# Mutating a minibinder against cold-shock protein

Target, cold-shock protein: MANGSVDFFNDTGGYGFISTEDADEDVFFHMEDIGGADLVEGTDIEFDIEQAPKGPRATNIVRA

Starting minibinder: NNPNAVDPSKLKAISERVGRKFAQIVEADMPSAQAKINMMEGIVKSKLSKLTKGERKILAPILYRMLEEAKRRALEIAAAQ

In silico complex, binder last:
């Protein structure tokens, strides 16, 4: 489980990026993976990094 | 010390990080090229809104050029399936 913060989130489109030291680059996420959490830019979160065919993405996102 | 001075290293770091996000978005599993374009536009506006006027004057043309290139790539990928 990794730690980071929301760097960008477009709730209209349902996608965002996480800033983390637990990865070499910012980590992409879908709104469907935030489990109803209230996320705004700067929210501290915990998450899993899943390697997918199109690159890494965050899953199981929860507020820290 | 000039609080309005532009730090070239700061702006370079921002543009490189935005570029890496665009590369990830272009390849991402998203519903359409338009969804990718909307997200990339949002990123540019968000990053520019956090800058001073002097910083925006320098970085905005760079980010919008990068945005147009990334939009073109997203559309090309969608057309090729």
């Amino acid at each position: 489980m990794a730690n980071g913060s929301v760097d960008f989130f477009n709730d209209t489109g349902g996608y965002g990026f996480i800033s983390t030291e637990d990865a070499d680059e910012d980590v992409f996420f879908h709104m469907e993976d935030i489990g109803g959490a209230d996320l705004v830019e700067g929210t501290d979160i915990e998450f899993d990094i899943e390697q997918a065919p199109k690159g890494p993405r965050a899953t199981n996102i929860v507020r820290a | 010390n000039n609080p309005n001075a532009v730090d070239p290293s700061k702006l370079k770091a921002i543009s490189e990080r935005v570029g890496r996000k665009f590369a990830q978005i272009v390849e991402a599993d998203m519903p359409s090229a338009q969804a990718k374009i909307n997200m990339m536009e949002g990123i540019v506006k968000s990053k520019l809104s956090k800058l001073t006027k002097g910083e925006r004057k320098i970085l905005a043309p760079i980010l919008y050029r990068m945005l147009e290139e990334a939009k073109r790539r997203a559309l090309e990928i969608a057309a090729a399936q």

Every structure and outcome here reflects a computed view of the interface rather than a laboratory measurement.

## Proline in place of Asp29

With proline in place of the binder's Asp29, predicted binding is far worse than for the starting design, our initial reference. This loop aspartate only grazes target Lys54, yet the variant cannot be placed confidently on the target. Proline restricts the backbone, so it may distort the loop.

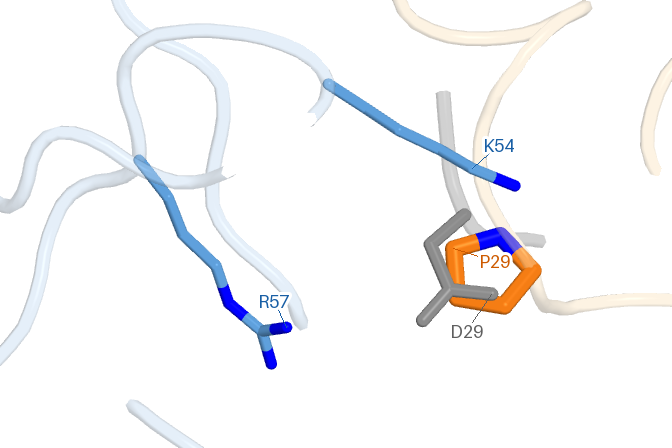
Asp29 (gray, old) becomes proline (orange, new) near target Lys54 and Arg57 (blue). Dashes in these pictures mark polar contacts in a single prediction; only those that persist from model to model count as bonds in the text.

## Asparagine in place of Ile43 and Lys50

Asparagines in place of Ile43 and Lys50, both in the binder's second helix, make predicted binding much worse. In the reference, Ile43 rests against target Phe8 and Phe17, and Lys50 forms a salt bridge with target Glu41. The variant has no reliable binding position. Lost hydrophobic packing, lost charge or both could be responsible.

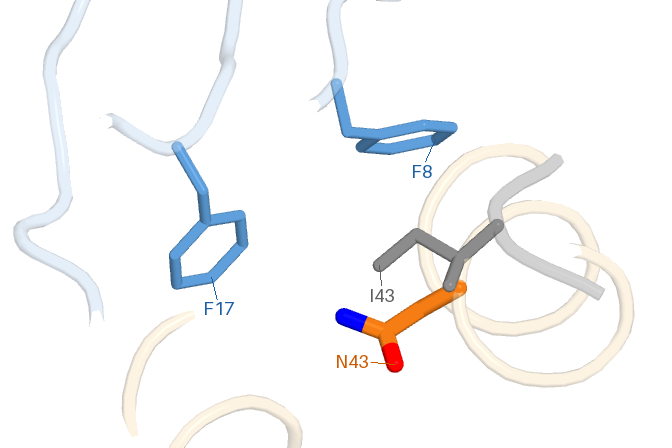
Asparagine in place of Ile43, with target Phe8 and Phe17.

## Serine in place of Gly42

The variant with serine in place of Gly42 is predicted to bind better. Glycine, in the second helix, hardly reaches target Phe8, whereas serine packs against that ring and hydrogen-bonds to target Asn10. A small polar side chain seems to suit this edge of the aromatic surface. This variant becomes the reference.

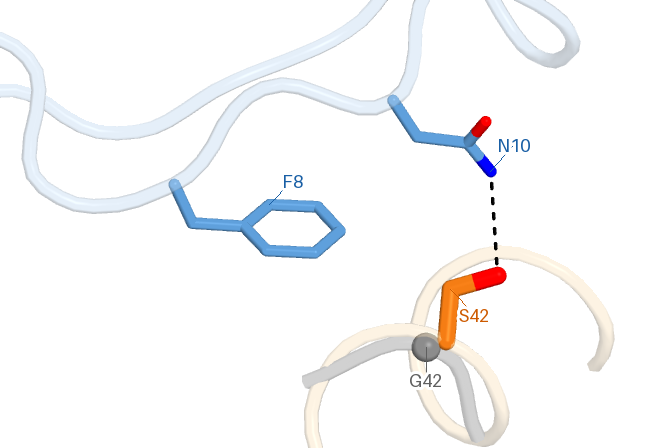
Serine in place of Gly42, with target Phe8 and Asn10.

## Threonine in place of Ser46

Predicted binding worsens with threonine in place of Ser46. Both residues meet target Phe8 from the second helix, but only serine hydrogen-bonds to target Glu41. Threonine's extra methyl group may turn its hydroxyl away from that partner. Ser46 stays.

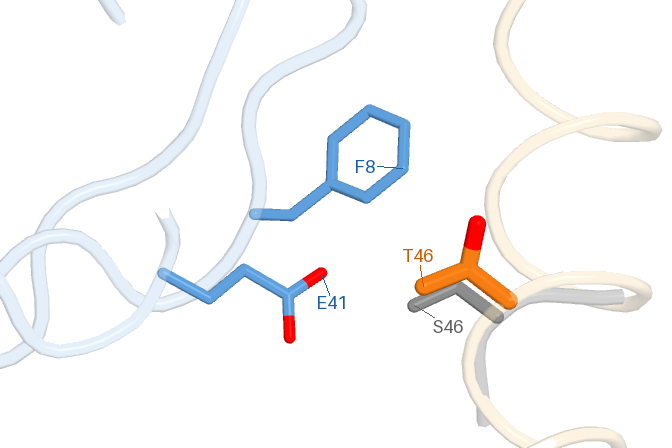
Threonine in place of Ser46, with target Phe8 and Glu41.

## Aspartate in place of Glu27, valine in place of Ile43

Combining aspartate in place of Glu27 with valine in place of Ile43 gives far worse predicted binding. Both mutations shorten a side chain, and the binder's placement becomes uncertain. Glu27, in the first helix, merely brushes target Lys54, so reduced packing between position 43 and target Phe8 and Phe17 is a plausible cause, though neither mutation is tested alone.

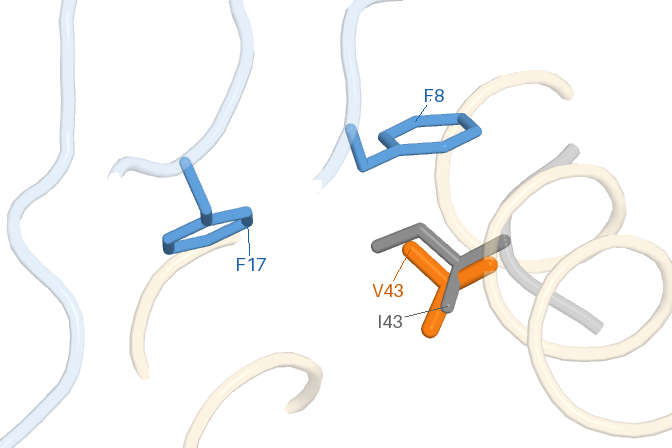
Valine in place of Ile43, with target Phe8 and Phe17.

## Aspartate in place of Asn38, serine in place of Met39

With aspartate in place of Asn38 and serine in place of Met39, the design is expected to bind much worse. In the second helix, Asn38 has no consistent target partner, but Met39 lies across target Phe8, Tyr15, Gly16, Phe17 and Phe28. No dependable complex emerges for the variant. Serine is probably too small and polar to cover this patch, although the added negative charge may also matter.

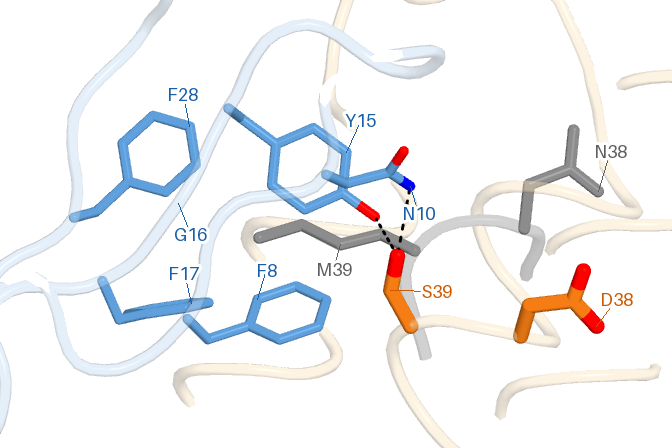
Serine in place of Met39 and aspartate in place of Asn38, with target Phe8, Asn10, Tyr15, Phe17 and Phe28.

## Tryptophan in place of Asn38

Tryptophan in place of Asn38 leaves predicted binding far worse. Contacts do not explain this: the asparagine has no steady ones with the target, and the variant's position is unresolved. The bulky ring may simply lack room.

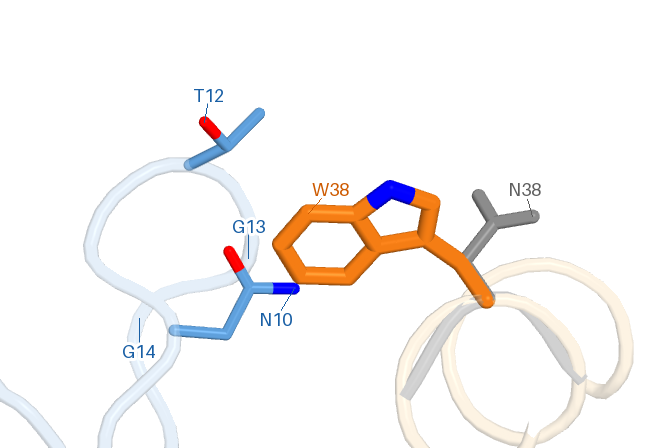
Tryptophan in place of Asn38, overlaid on the reference pose near target Asn10, Thr12, Gly13 and Gly14.

## Phenylalanine in place of Ile25, isoleucine in place of Ala28

Modelled binding is much worse with phenylalanine in place of Ile25 and isoleucine in place of Ala28. In the reference, Ile25 in the first helix meets target Phe17, and Ala28 in the loop meets target Phe28. Both replacements are hydrophobic but larger, and the variant finds no convincing fit. Either might overfill a snug space.

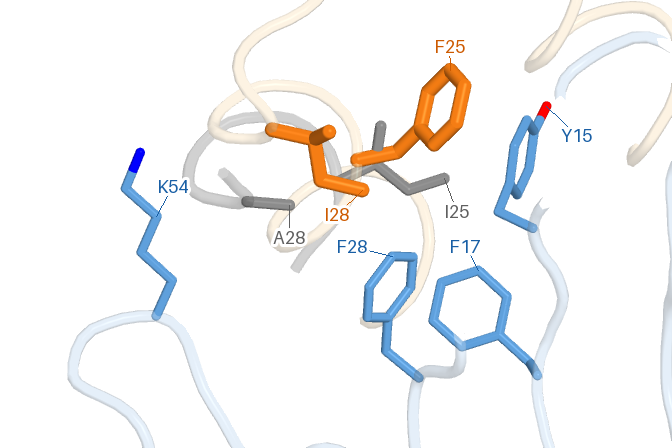
Phenylalanine in place of Ile25 and isoleucine in place of Ala28, with target Tyr15, Phe17, Phe28 and Lys54.

## Glutamate in place of Lys47

A variant carrying glutamate in place of Lys47 is predicted to bind far worse. The lysine reaches from the second helix to form a salt bridge with target Asp7. Reversing its charge likely turns attraction into repulsion, though the new complex is too uncertain to show this.

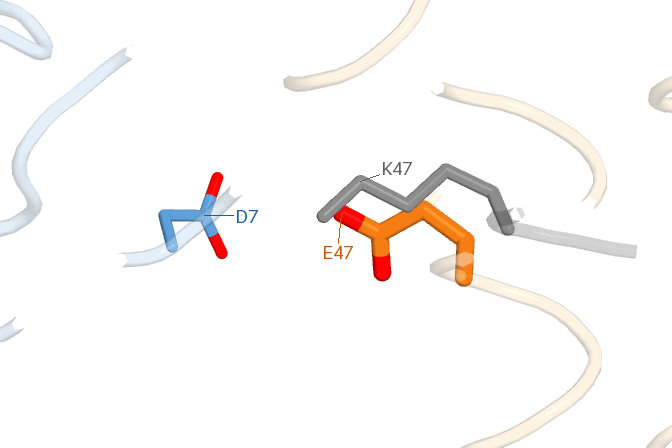
Glutamate in place of Lys47, with target Asp7.

## Valine in place of Lys21

Putting valine in place of Lys21 makes computed binding much worse. From the first helix, lysine forms salt bridges with target Asp7 and Asp26 and leans on target Phe17. The variant has no trustworthy pose, perhaps because short, nonpolar valine offers the aspartates no partner.

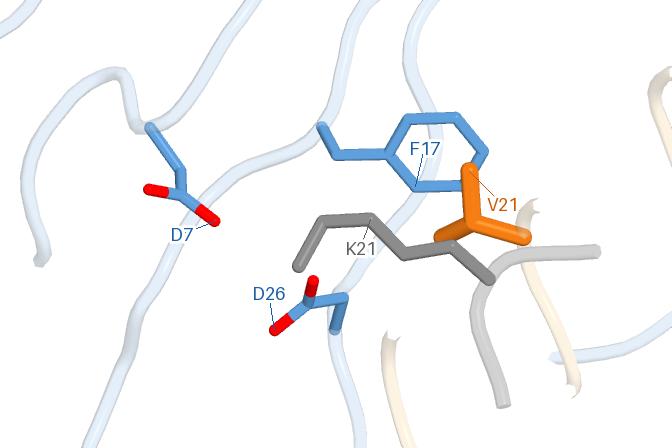
Valine in place of Lys21, with target Asp7, Phe17 and Asp26.

## Asparagine in place of Pro31

With asparagine in place of Pro31, binding is predicted to be far worse. This loop proline touches target Tyr15 only lightly in the reference, which hardly explains why the variant's placement becomes unreliable. Its rigid ring may help hold the neighboring binder residues in position.

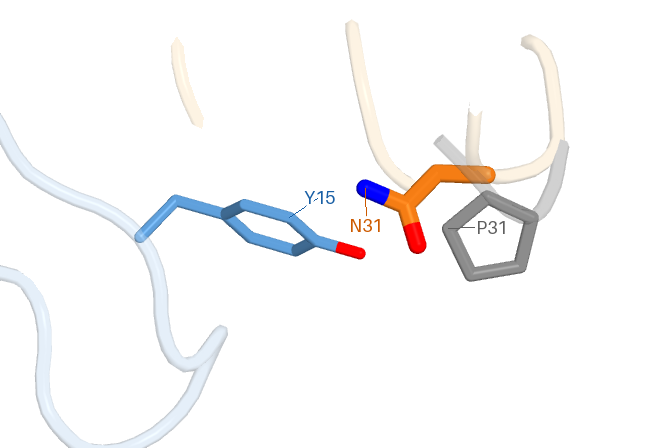
Asparagine in place of Pro31, overlaid on the reference pose near target Tyr15.

## Arginine in place of Gln24

Arginine in place of Gln24 makes predicted binding far better. Glutamine, in the first helix, contacts target Phe17 and hydrogen-bonds to the backbone of target Asp26. Arginine spreads over target Phe17, Phe28 and Gly55, and bonds instead to the target backbone at Lys54, Gly55 and Pro56. Its length and flat, hydrogen-donating tip appear to let it cover the rings while reaching that loop. The new reference carries Arg24 and Ser42.

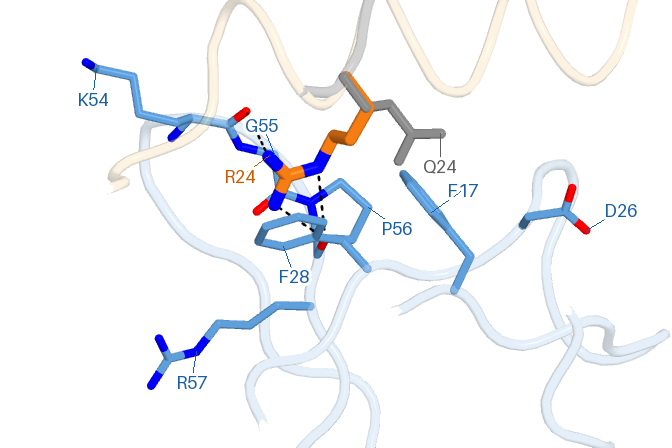
Arginine in place of Gln24, with target Phe17, Asp26, Phe28 and Lys54 through Arg57.

## Serine in place of Ala28, threonine in place of Met39

Serine in place of Ala28 together with threonine in place of Met39 yields much worse predicted binding. Where alanine packs against target Phe28, serine only skims it and target Lys54. Threonine gives up methionine's broad coverage for faint contact with target Phe8 and Tyr15, and binder Pro31 loses its packing against that tyrosine. The aromatic patch seems poorly covered, but the two mutations' effects cannot be separated.

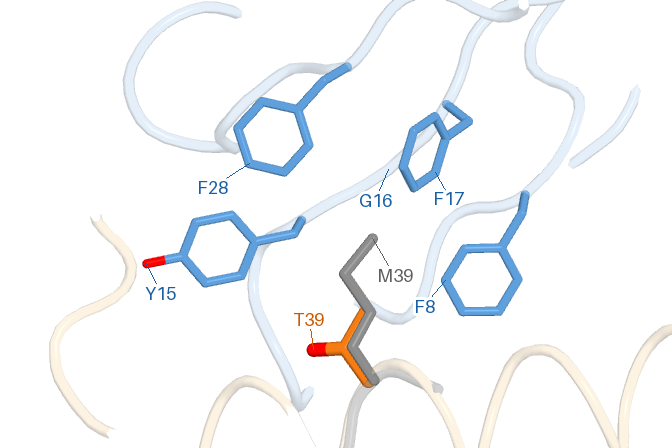
Threonine in place of Met39, with target Phe8, Tyr15, Gly16, Phe17 and Phe28.

## Glutamine in place of Lys21, isoleucine in place of Val44

With glutamine in place of Lys21 and isoleucine in place of Val44, the design is predicted to bind better. Glutamine trades the salt bridges to target Asp7 and Asp26 for hydrogen bonds and still rests on target Phe17. Nearby, binder Arg17 gains a hydrogen bond to target Ser19 and packing against target Asp26.

Set beside the earlier valine at position 21, this suggests that reach and polarity matter more there than charge. Position 44, in the second helix, has no steady target contact before or after, but could contribute from within the binder. Both mutations join the reference.

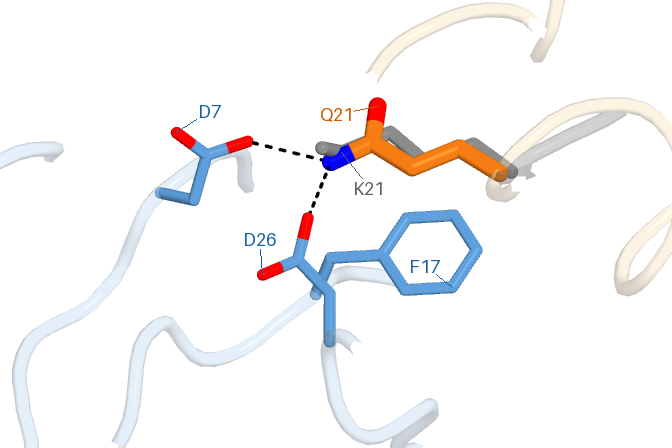
Glutamine in place of Lys21, with target Asp7, Phe17 and Asp26.

## Tyrosine in place of Arg24

Expected binding is worse with tyrosine in place of Arg24. Tyrosine still covers target Phe17, Phe28 and Gly55, but the hydrogen bonds to the target backbone at Lys54 and Pro56 disappear. Binder Ala28 also stops packing against target Phe28. Bulk alone apparently cannot do arginine's job, and Arg24 stays.

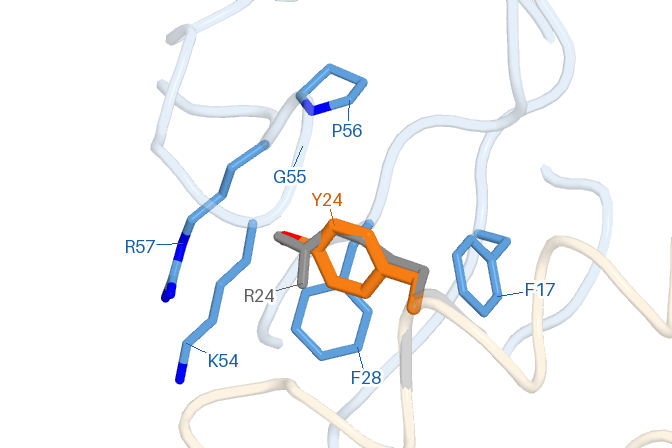
Tyrosine in place of Arg24, with target Phe17, Phe28 and Lys54 through Arg57.

## Phenylalanine in place of Met30

The variant with phenylalanine in place of Met30 is predicted to bind far worse. Either loop residue contacts target Tyr15 and Phe28, and binder Glu27 even gains a backbone hydrogen bond with target Lys54. However, binder Ala28 and Pro31 lose their packing against target Phe28 and Tyr15, respectively. The rigid ring may displace a loop that flexible methionine allows to settle.

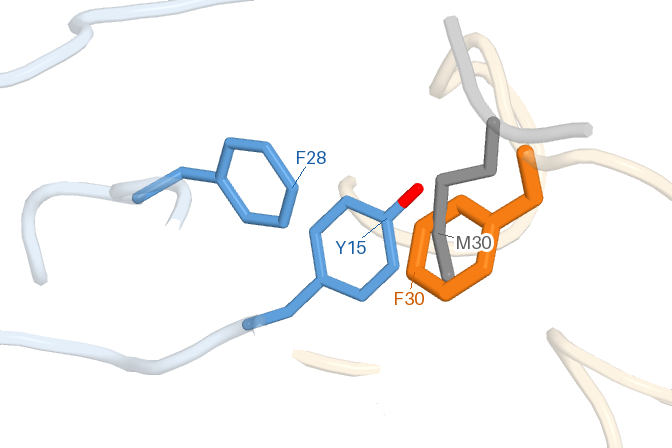
Phenylalanine in place of Met30, with target Tyr15 and Phe28.

## The resulting design and the target's preferences

The best design has glutamine in place of Lys21, arginine in place of Gln24, serine in place of Gly42 and isoleucine in place of Val44. Its interface is confidently modelled, and it is predicted to bind far better than the starting design.

Its sequence: NNPNAVDPSKLKAISERVGRQFARIVEADMPSAQAKINMMESIIKSKLSKLTKGERKILAPILYRMLEEAKRRALEIAAAQ

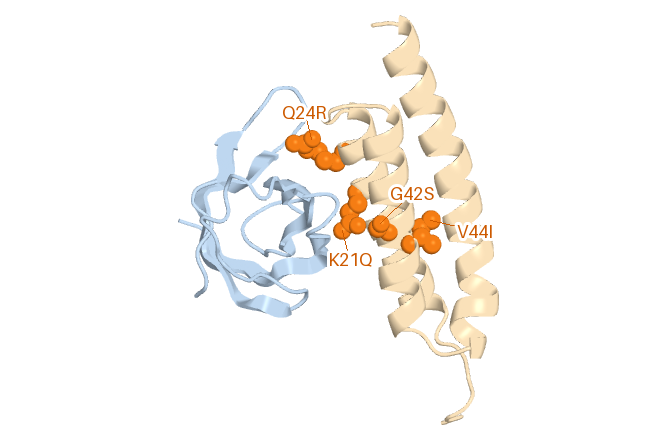
The final complex, with the target pale blue, the binder pale orange and the mutated side chains as orange spheres.

The predictions favor a closely fitted hydrophobic cover over target Phe8, Tyr15, Phe17 and Phe28. The binder supplies it with flexible Met39 and Met30, branched Ile25 and Ile43, small Ala28 and rigid Pro31.

Around this center, they favor polar side chains matched to their partners. Binder Arg24 both packs and bonds to the target backbone. Binder Arg17, Gln21 and Lys47 offer positive charge or hydrogen bonds to the acidic patch at target Asp7 and Asp26. Small hydroxyl-bearing Ser42 and Ser46 reach target Asn10 and Glu41, respectively, and binder Lys50 also pairs with that glutamate.

The predictions disfavor negative charge at binder position 47, a short nonpolar residue at 21, threonine at 46, aromatic rings at 24, 30 or 38, and adding proline at 29 or removing it at 31. Less directly, the paired mutations argue against shrinking Met39 or Ile43, making them polar, or enlarging Ile25 and Ala28 together.